Engineer: What surface does this nanobody cover?

Analyst: A helix and neighbouring loops on a pentapeptide repeat-containing protein from Anaerolineae, offering aromatic, aliphatic and charged side chains. Every structure and change in binding here is computed, not measured.

Engineer: The target sequence is: MTVDEFLDKYYEGENNFEGVDLSGQNLEGLRLTDLNFSGANFAGANLEGAFLEGANLTNANLSGANLRGAELDRTNLTGANTAGANFDGAFFSSTIMPDGSVK

The starting nanobody, numbered sequentially along its chain, is: QVQLVESGGGLVQAGGSLRLSCAASGFTSSIYATRWYRQAPGKEREWVAAILVVNSGTYYADSVKGRFTISRDNAKNTVYLQMNSLKPEDTAVYYCNVELPIGRGKFEDYWGQGTQVTVSA

The two are predicted to dock like this:
Amino acid sequence: MTVDEFLDKYYEGENNFEGVDLSGQNLEGLRLTDLNFSGANFAGANLEGAFLEGANLTNANLSGANLRGAELDRTNLTGANTAGANFDGAFFSSTIMPDGSVK
Amino acid sequence: QVQLVESGGGLVQAGGSLRLSCAASGFTSSIYATRWYRQAPGKEREWVAAILVVNSGTYYADSVKGRFTISRDNAKNTVYLQMNSLKPEDTAVYYCNVELPIGRGKFEDYWGQGTQVTVSA
């Protein structure tokens, strides 16, 4: 799925993107708050500065993703693959980390 | 305070065109996106089009693709909806909505008062 296809569905009111493949896509600075991305593939995606407050990223693949400066308040990362992901300057508050701990 | 003023509505024959405007003022931060919605009598409000600042992307509901174009004039802080090939089914009150980031990943949505579009057969 391209980022443009994703945004078309998002603006039509879709909130459930479970299992979606957005690998390698440029999602920089997008409003992704409260969306369901459980099991989604973000491998190598650009999520720099993305607004992920309240998003469900359980079991998501974030390997190699750029999350510099991302807003992760109340984001659920349980079981997510974050190998090689860049979280420099990301904002954590009440964030559920991949291991289930809260940051 | 944030204010949104829609204009450009009116009565038009099927096949005709109208251009709606959404003039925005009173913002203390950068607008994330502006959206158009419409609501026909007895129907739920539906999304029509969106324009995002971050990527300058434009997005459209399937029912209006190829007929409507959303655009922005930053100098006037105004968003337009050019509506071509209008059909009676496009008859509705059209609302603009502004998505405004308010910090810590939170957003507020601001709504205009609406402008009536009536498309006659």

In CDR2, V54 rests against target G29. Does V54R make the binder less effective?

Analyst: No, it is predicted to be about equally effective, so the starting design stays. The pose shifts and arginine hydrogen-bonds to the backbone of target G49, while binder L52 loses its packing. Gains and losses may cancel.

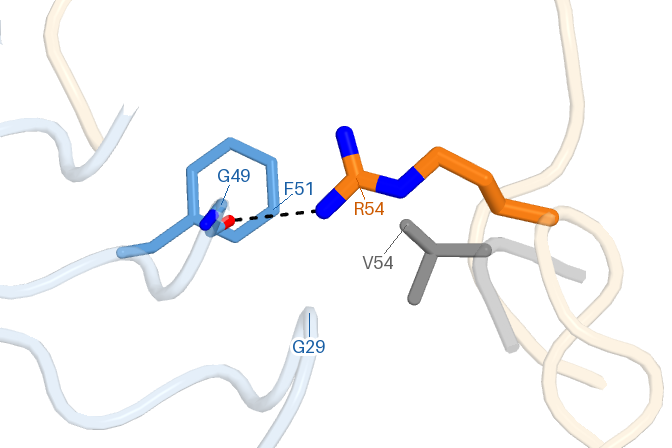
V54R near target G29, G49 and F51, with the old binder laid onto the new pose; old side chains are gray, new ones orange and target residues blue. Here and below, any dashes link polar atoms that lie close in one sampled model; the discussion ignores those that don't recur across predictions.

Engineer: Nearby L52 packs against target L7 and Y11. Is L52I a gain-of-affinity mutation?

Analyst: Yes, predicted affinity improves, making this the current lead. Isoleucine only grazes target Y11 and L30, but the binder resettles, with its Y32 and Y37 gaining backbone hydrogen bonds to the target. The benefit may be indirect.

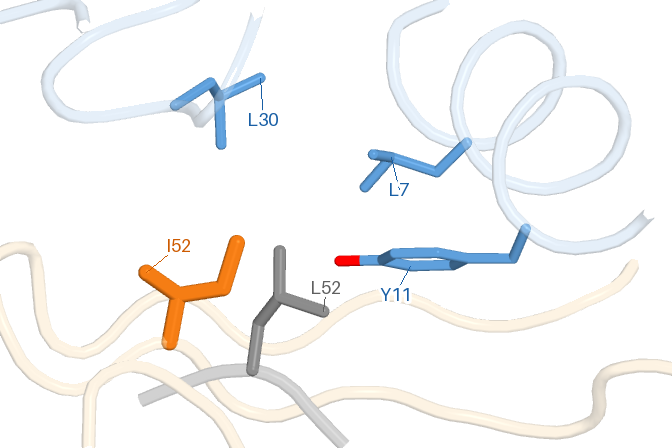
L52I beside target L7, Y11 and L30.

Engineer: Neither A33 in CDR1 nor P101 in CDR3 makes lasting contact. Does A33D/P101L improve on the current lead?

Analyst: Yes, predicted binding improves greatly, and both mutations are carried forward. Aspartate packs against and hydrogen-bonds to target Y11, while leucine meets target F51. A carboxylate suits a tyrosine hydroxyl and leucine suits an aromatic ring, though this step cannot divide the credit.

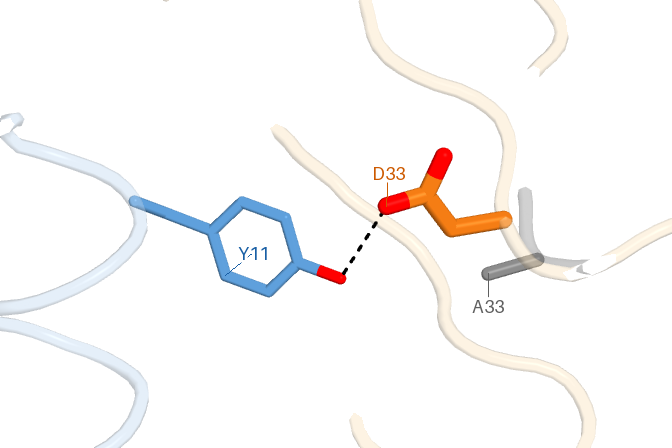
A33D beside target Y11.

Engineer: I52 grazes target Y11 and L30, and G105 in CDR3 brushes target F51, E53 and E71. Does I52L/G105R impair binding?

Analyst: Yes, modelled binding is impaired, and the pair is dropped. Leucine meets target L30 and arginine forms salt bridges with target E53 and D73. However, the pose shifts and binder Y59 loses its hydrogen bond to target D4, so the new contacts may cost established ones.

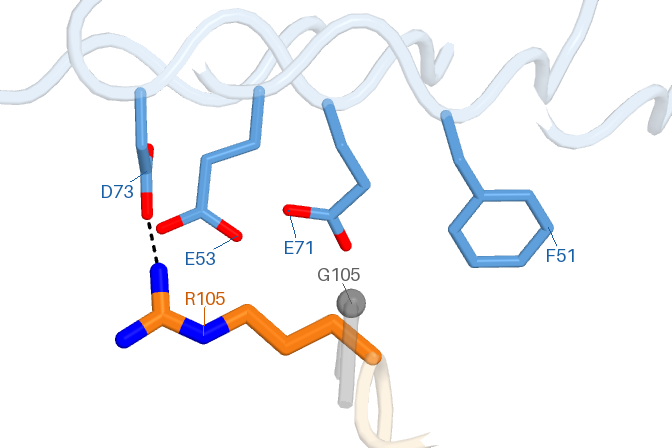
G105R among target F51, E53, E71 and D73.

Engineer: F107 in CDR3 lies against target R31 and F51. Does F107L make the binder less effective?

Analyst: Yes, it is predicted to be less effective. Leucine keeps the R31 contact but loses F51, suggesting that the broader ring is needed to span both.

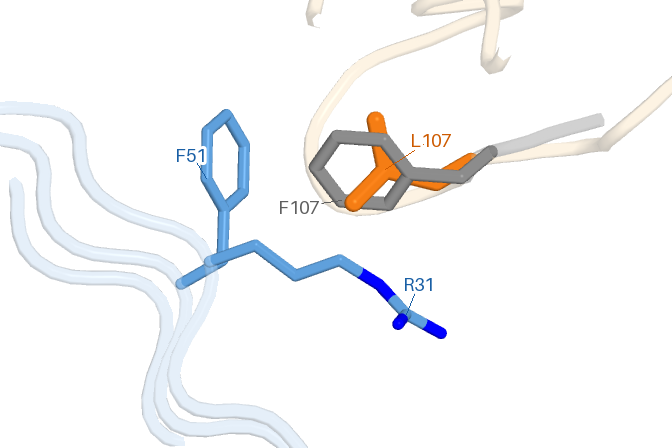
F107L beside target R31 and F51.

Engineer: R35 in CDR1 packs against target Y11. Does R35H gain affinity?

Analyst: No, predicted affinity falls sharply. Histidine still touches Y11, but binder Y32 loses its hold on target L30 and R31. Arginine may help support the surrounding interface.

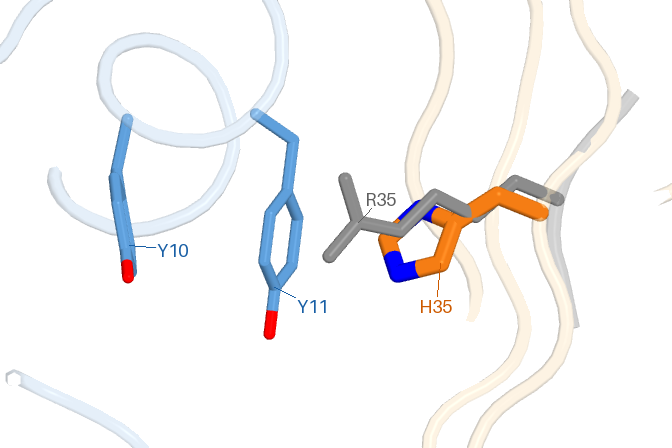
R35H near target Y10 and Y11.

Engineer: Y32 rests on target L30 and R31 and hydrogen-bonds to the R31 backbone, while V54 now skims target E28, G29 and L30. Is Y32D/V54I better than the current lead?

Analyst: No, computed binding declines steeply. Isoleucine packs against E28 and G29, but the new aspartate finds no stable partner, and binder D33 leaves target Y11 as the pose moves. Losing the ring is a plausible cause, though it is not isolated.

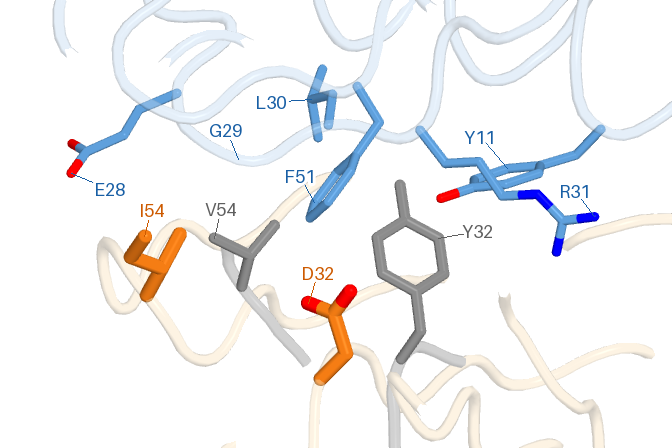
Y32D/V54I with target Y11, E28, G29, L30, R31 and F51.

Engineer: Take Y32 again, along with D33, which holds target Y11. Does Y32D/D33L impair binding?

Analyst: Yes, severely in the prediction, which yields no reliable arrangement of the complex. New contacts cannot be read, but removing both CDR1 anchors is probably too much.

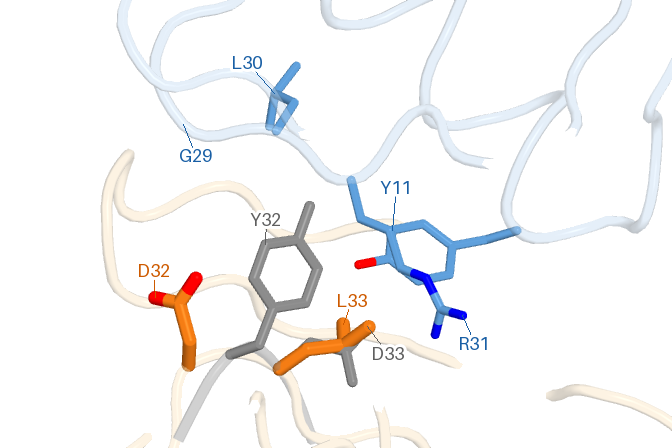
Y32D/D33L laid onto the earlier pose, near target Y11, G29, L30 and R31.

Engineer: S29 in CDR1 has no persistent contact, and I52 still only grazes target Y11 and L30. Does S29G/I52L make the binder less effective?

Analyst: No, it is predicted to be more effective and becomes the current lead. The restored leucine packs against target L7. Glycine makes no steady contact, though it might ease the loop's conformation. Either could contribute, and the preference at position 52 may depend on its surroundings.

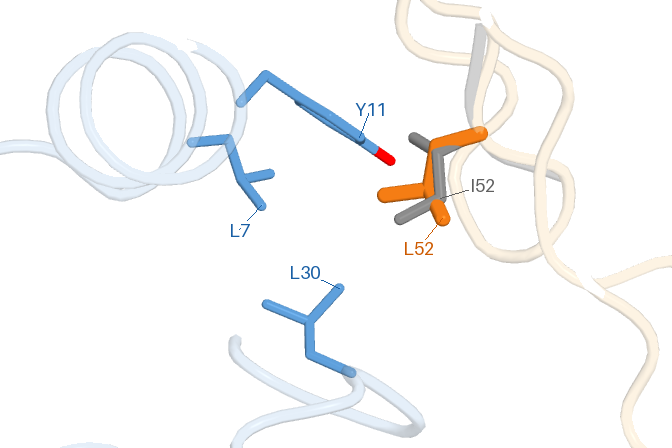
I52L beside target L7, Y11 and L30.

Engineer: Y32 holds target L30 and R31, while Y59 in CDR2 lies along target D4, L7 and Y11, hydrogen-bonding to D4. Does Y32F/Y59I raise affinity?

Analyst: No, it greatly reduces predicted affinity. Both replacements still pack against the target, but the hydrogen bonds to D4 and the R31 backbone disappear. Hydrophobic contact alone seems a poor substitute.

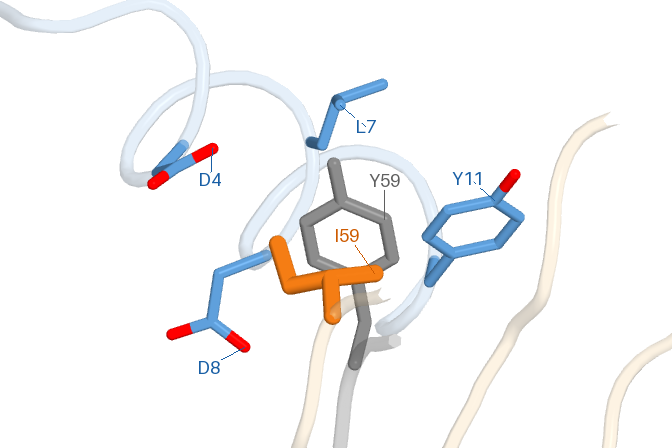
Y59I beside target D4, L7, D8 and Y11.

Engineer: What about changing Y32 together with G105, which skims target F51, E53 and E71? Does Y32F/G105Y beat the current lead?

Analyst: No, modelled binding is far weaker. Phenylalanine touches target G29, L30, R31 and F51 but lacks the backbone hydrogen bond, and the new tyrosine leans on E53. The missing hydroxyl, the added bulk at 105, or both could be responsible.

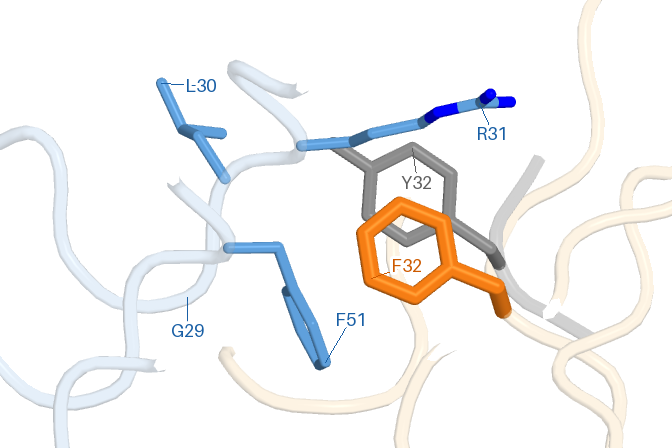
Y32F beside target G29, L30, R31 and F51.

Engineer: In CDR2, A50 sits against target Y11 and L52 against target L7. Does A50D/L52I impair binding?

Analyst: Yes, predicted binding suffers badly. Aspartate hydrogen-bonds to Y11, but binder D33 loses its packing there, and isoleucine only brushes target L30. A second carboxylate may crowd that tyrosine, although the lost L7 contact could also matter.

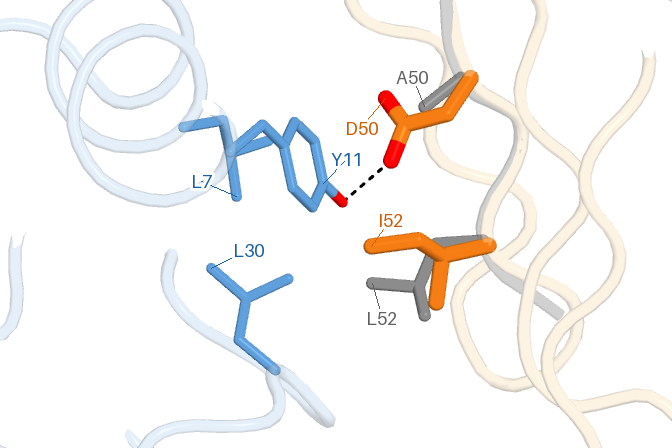
A50D/L52I near target L7, Y11 and L30, with the old binder laid onto the new pose.

Engineer: D33 both touches and hydrogen-bonds to target Y11. Does reverting it alone, D33A, make the binder less effective?

Analyst: Yes, far less effective in the model. Alanine has no steady contact with the target. This step isolates the aspartate and suggests that its grip on Y11 is central.

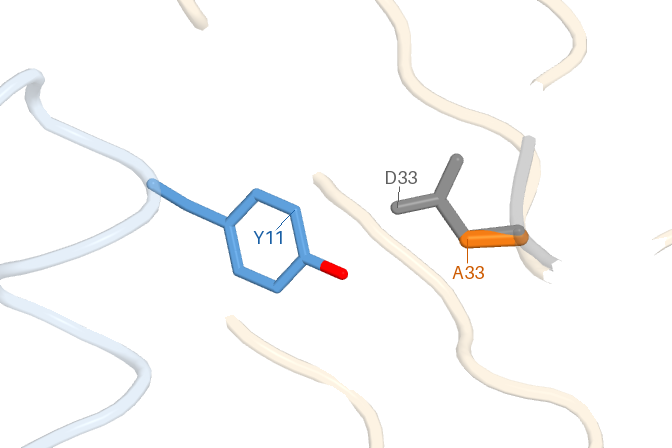
D33A beside target Y11.

Engineer: L101 and F107 both contact target F51, and F107 also meets target R31. Is L101T/F107L a gain in affinity?

Analyst: No, predicted affinity drops sharply, with no dependable placement of the binder. Shrinking both side chains probably strips away the hydrophobic cover over F51.

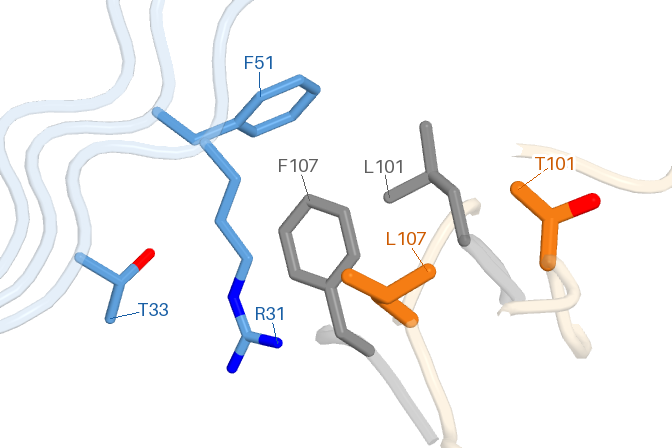
L101T/F107L laid onto the earlier pose, near target R31, T33 and F51.

Engineer: R104 in CDR3 packs against target E71 and F91 and forms a salt bridge with E71. Does R104I improve on the current lead?

Analyst: No, computed binding falls a long way. Isoleucine scarcely reaches E71 and loses F91. This acidic patch appears to want arginine's length and positive charge.

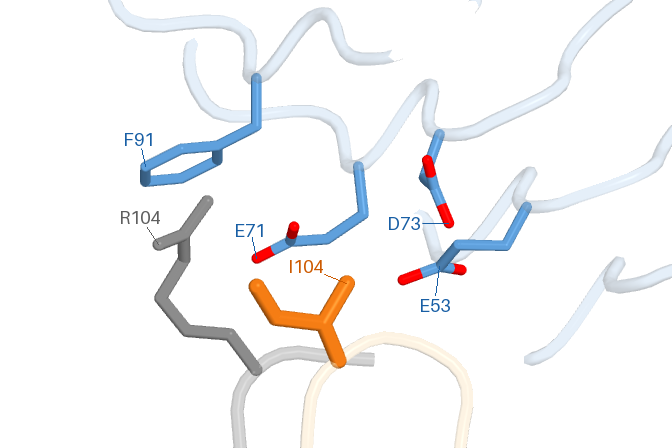
R104I among target E53, E71, D73 and F91.

Engineer: L52 rests on target L7. Does L52Y impair binding?

Analyst: Yes, heavily, according to the prediction. Tyrosine hydrogen-bonds to target Y11 and meets L30, but gives up L7. The ring may fit poorly where smaller aliphatic side chains are tolerated.

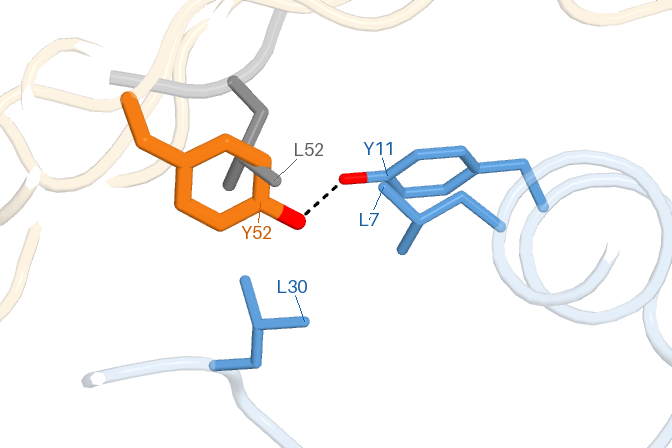
L52Y beside target L7, Y11 and L30.

Engineer: Y59 lies along target D4, L7 and Y11, and R104 pairs with target E71. Does Y59K/R104Y make the binder less effective?

Analyst: Yes, it is predicted to be much less effective. Lysine gains salt bridges with target D4 and D8, but the new tyrosine only skims target E53 and E71. Given R104I, losing the arginine could explain this, so lysine's own effect remains unclear.

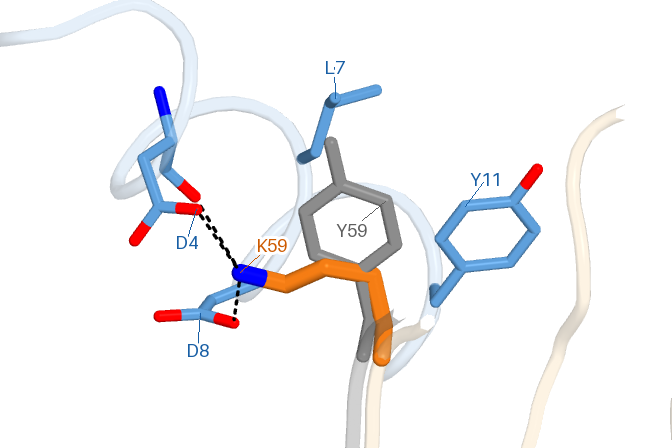
Y59K beside target D4, L7, D8 and Y11.

Engineer: Which design comes out best overall?

Analyst: The one carrying S29G/A33D/P101L, with leucine back at 52. It has a confidently modelled interface and is predicted to bind far better than the start.

Its sequence is: QVQLVESGGGLVQAGGSLRLSCAASGFTGSIYDTRWYRQAPGKEREWVAAILVVNSGTYYADSVKGRFTISRDNAKNTVYLQMNSLKPEDTAVYYCNVELLIGRGKFEDYWGQGTQVTVSA

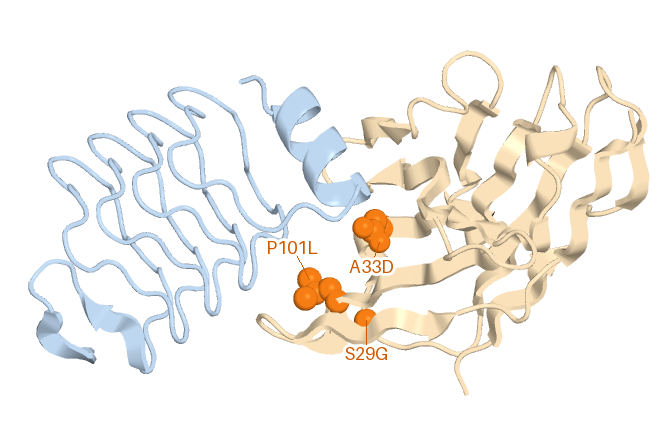
The whole final complex, with the target pale blue, the binder pale orange and side chains that differ from the start as orange spheres.

Engineer: So what does this target want from a binder?

Analyst: At the helix, the predictions favor surrounding target Y11 with a hydrogen-bonding aspartate at binder position 33, together with R35, W47, a small A50 and Y59, which also reaches target D4. Position 52 suits an aliphatic side chain, here leucine against target L7.

Across the loops, they favor binder Y32 on target L30 and R31, E99 paired with target R31, hydrophobic L101 and aromatic F107 over target F51, and positively charged R104 at target E71.

They argue against shrinking the side chains over F51, removing the charge at 104, or placing tyrosine at 52 or histidine at 35. Replacing Y32 or Y59, enlarging G105 and adding an acid at 50 also look unfavorable, though those mutations appear only in pairs. A new salt bridge or hydrogen bond seems to offer little when established contacts are lost along the way.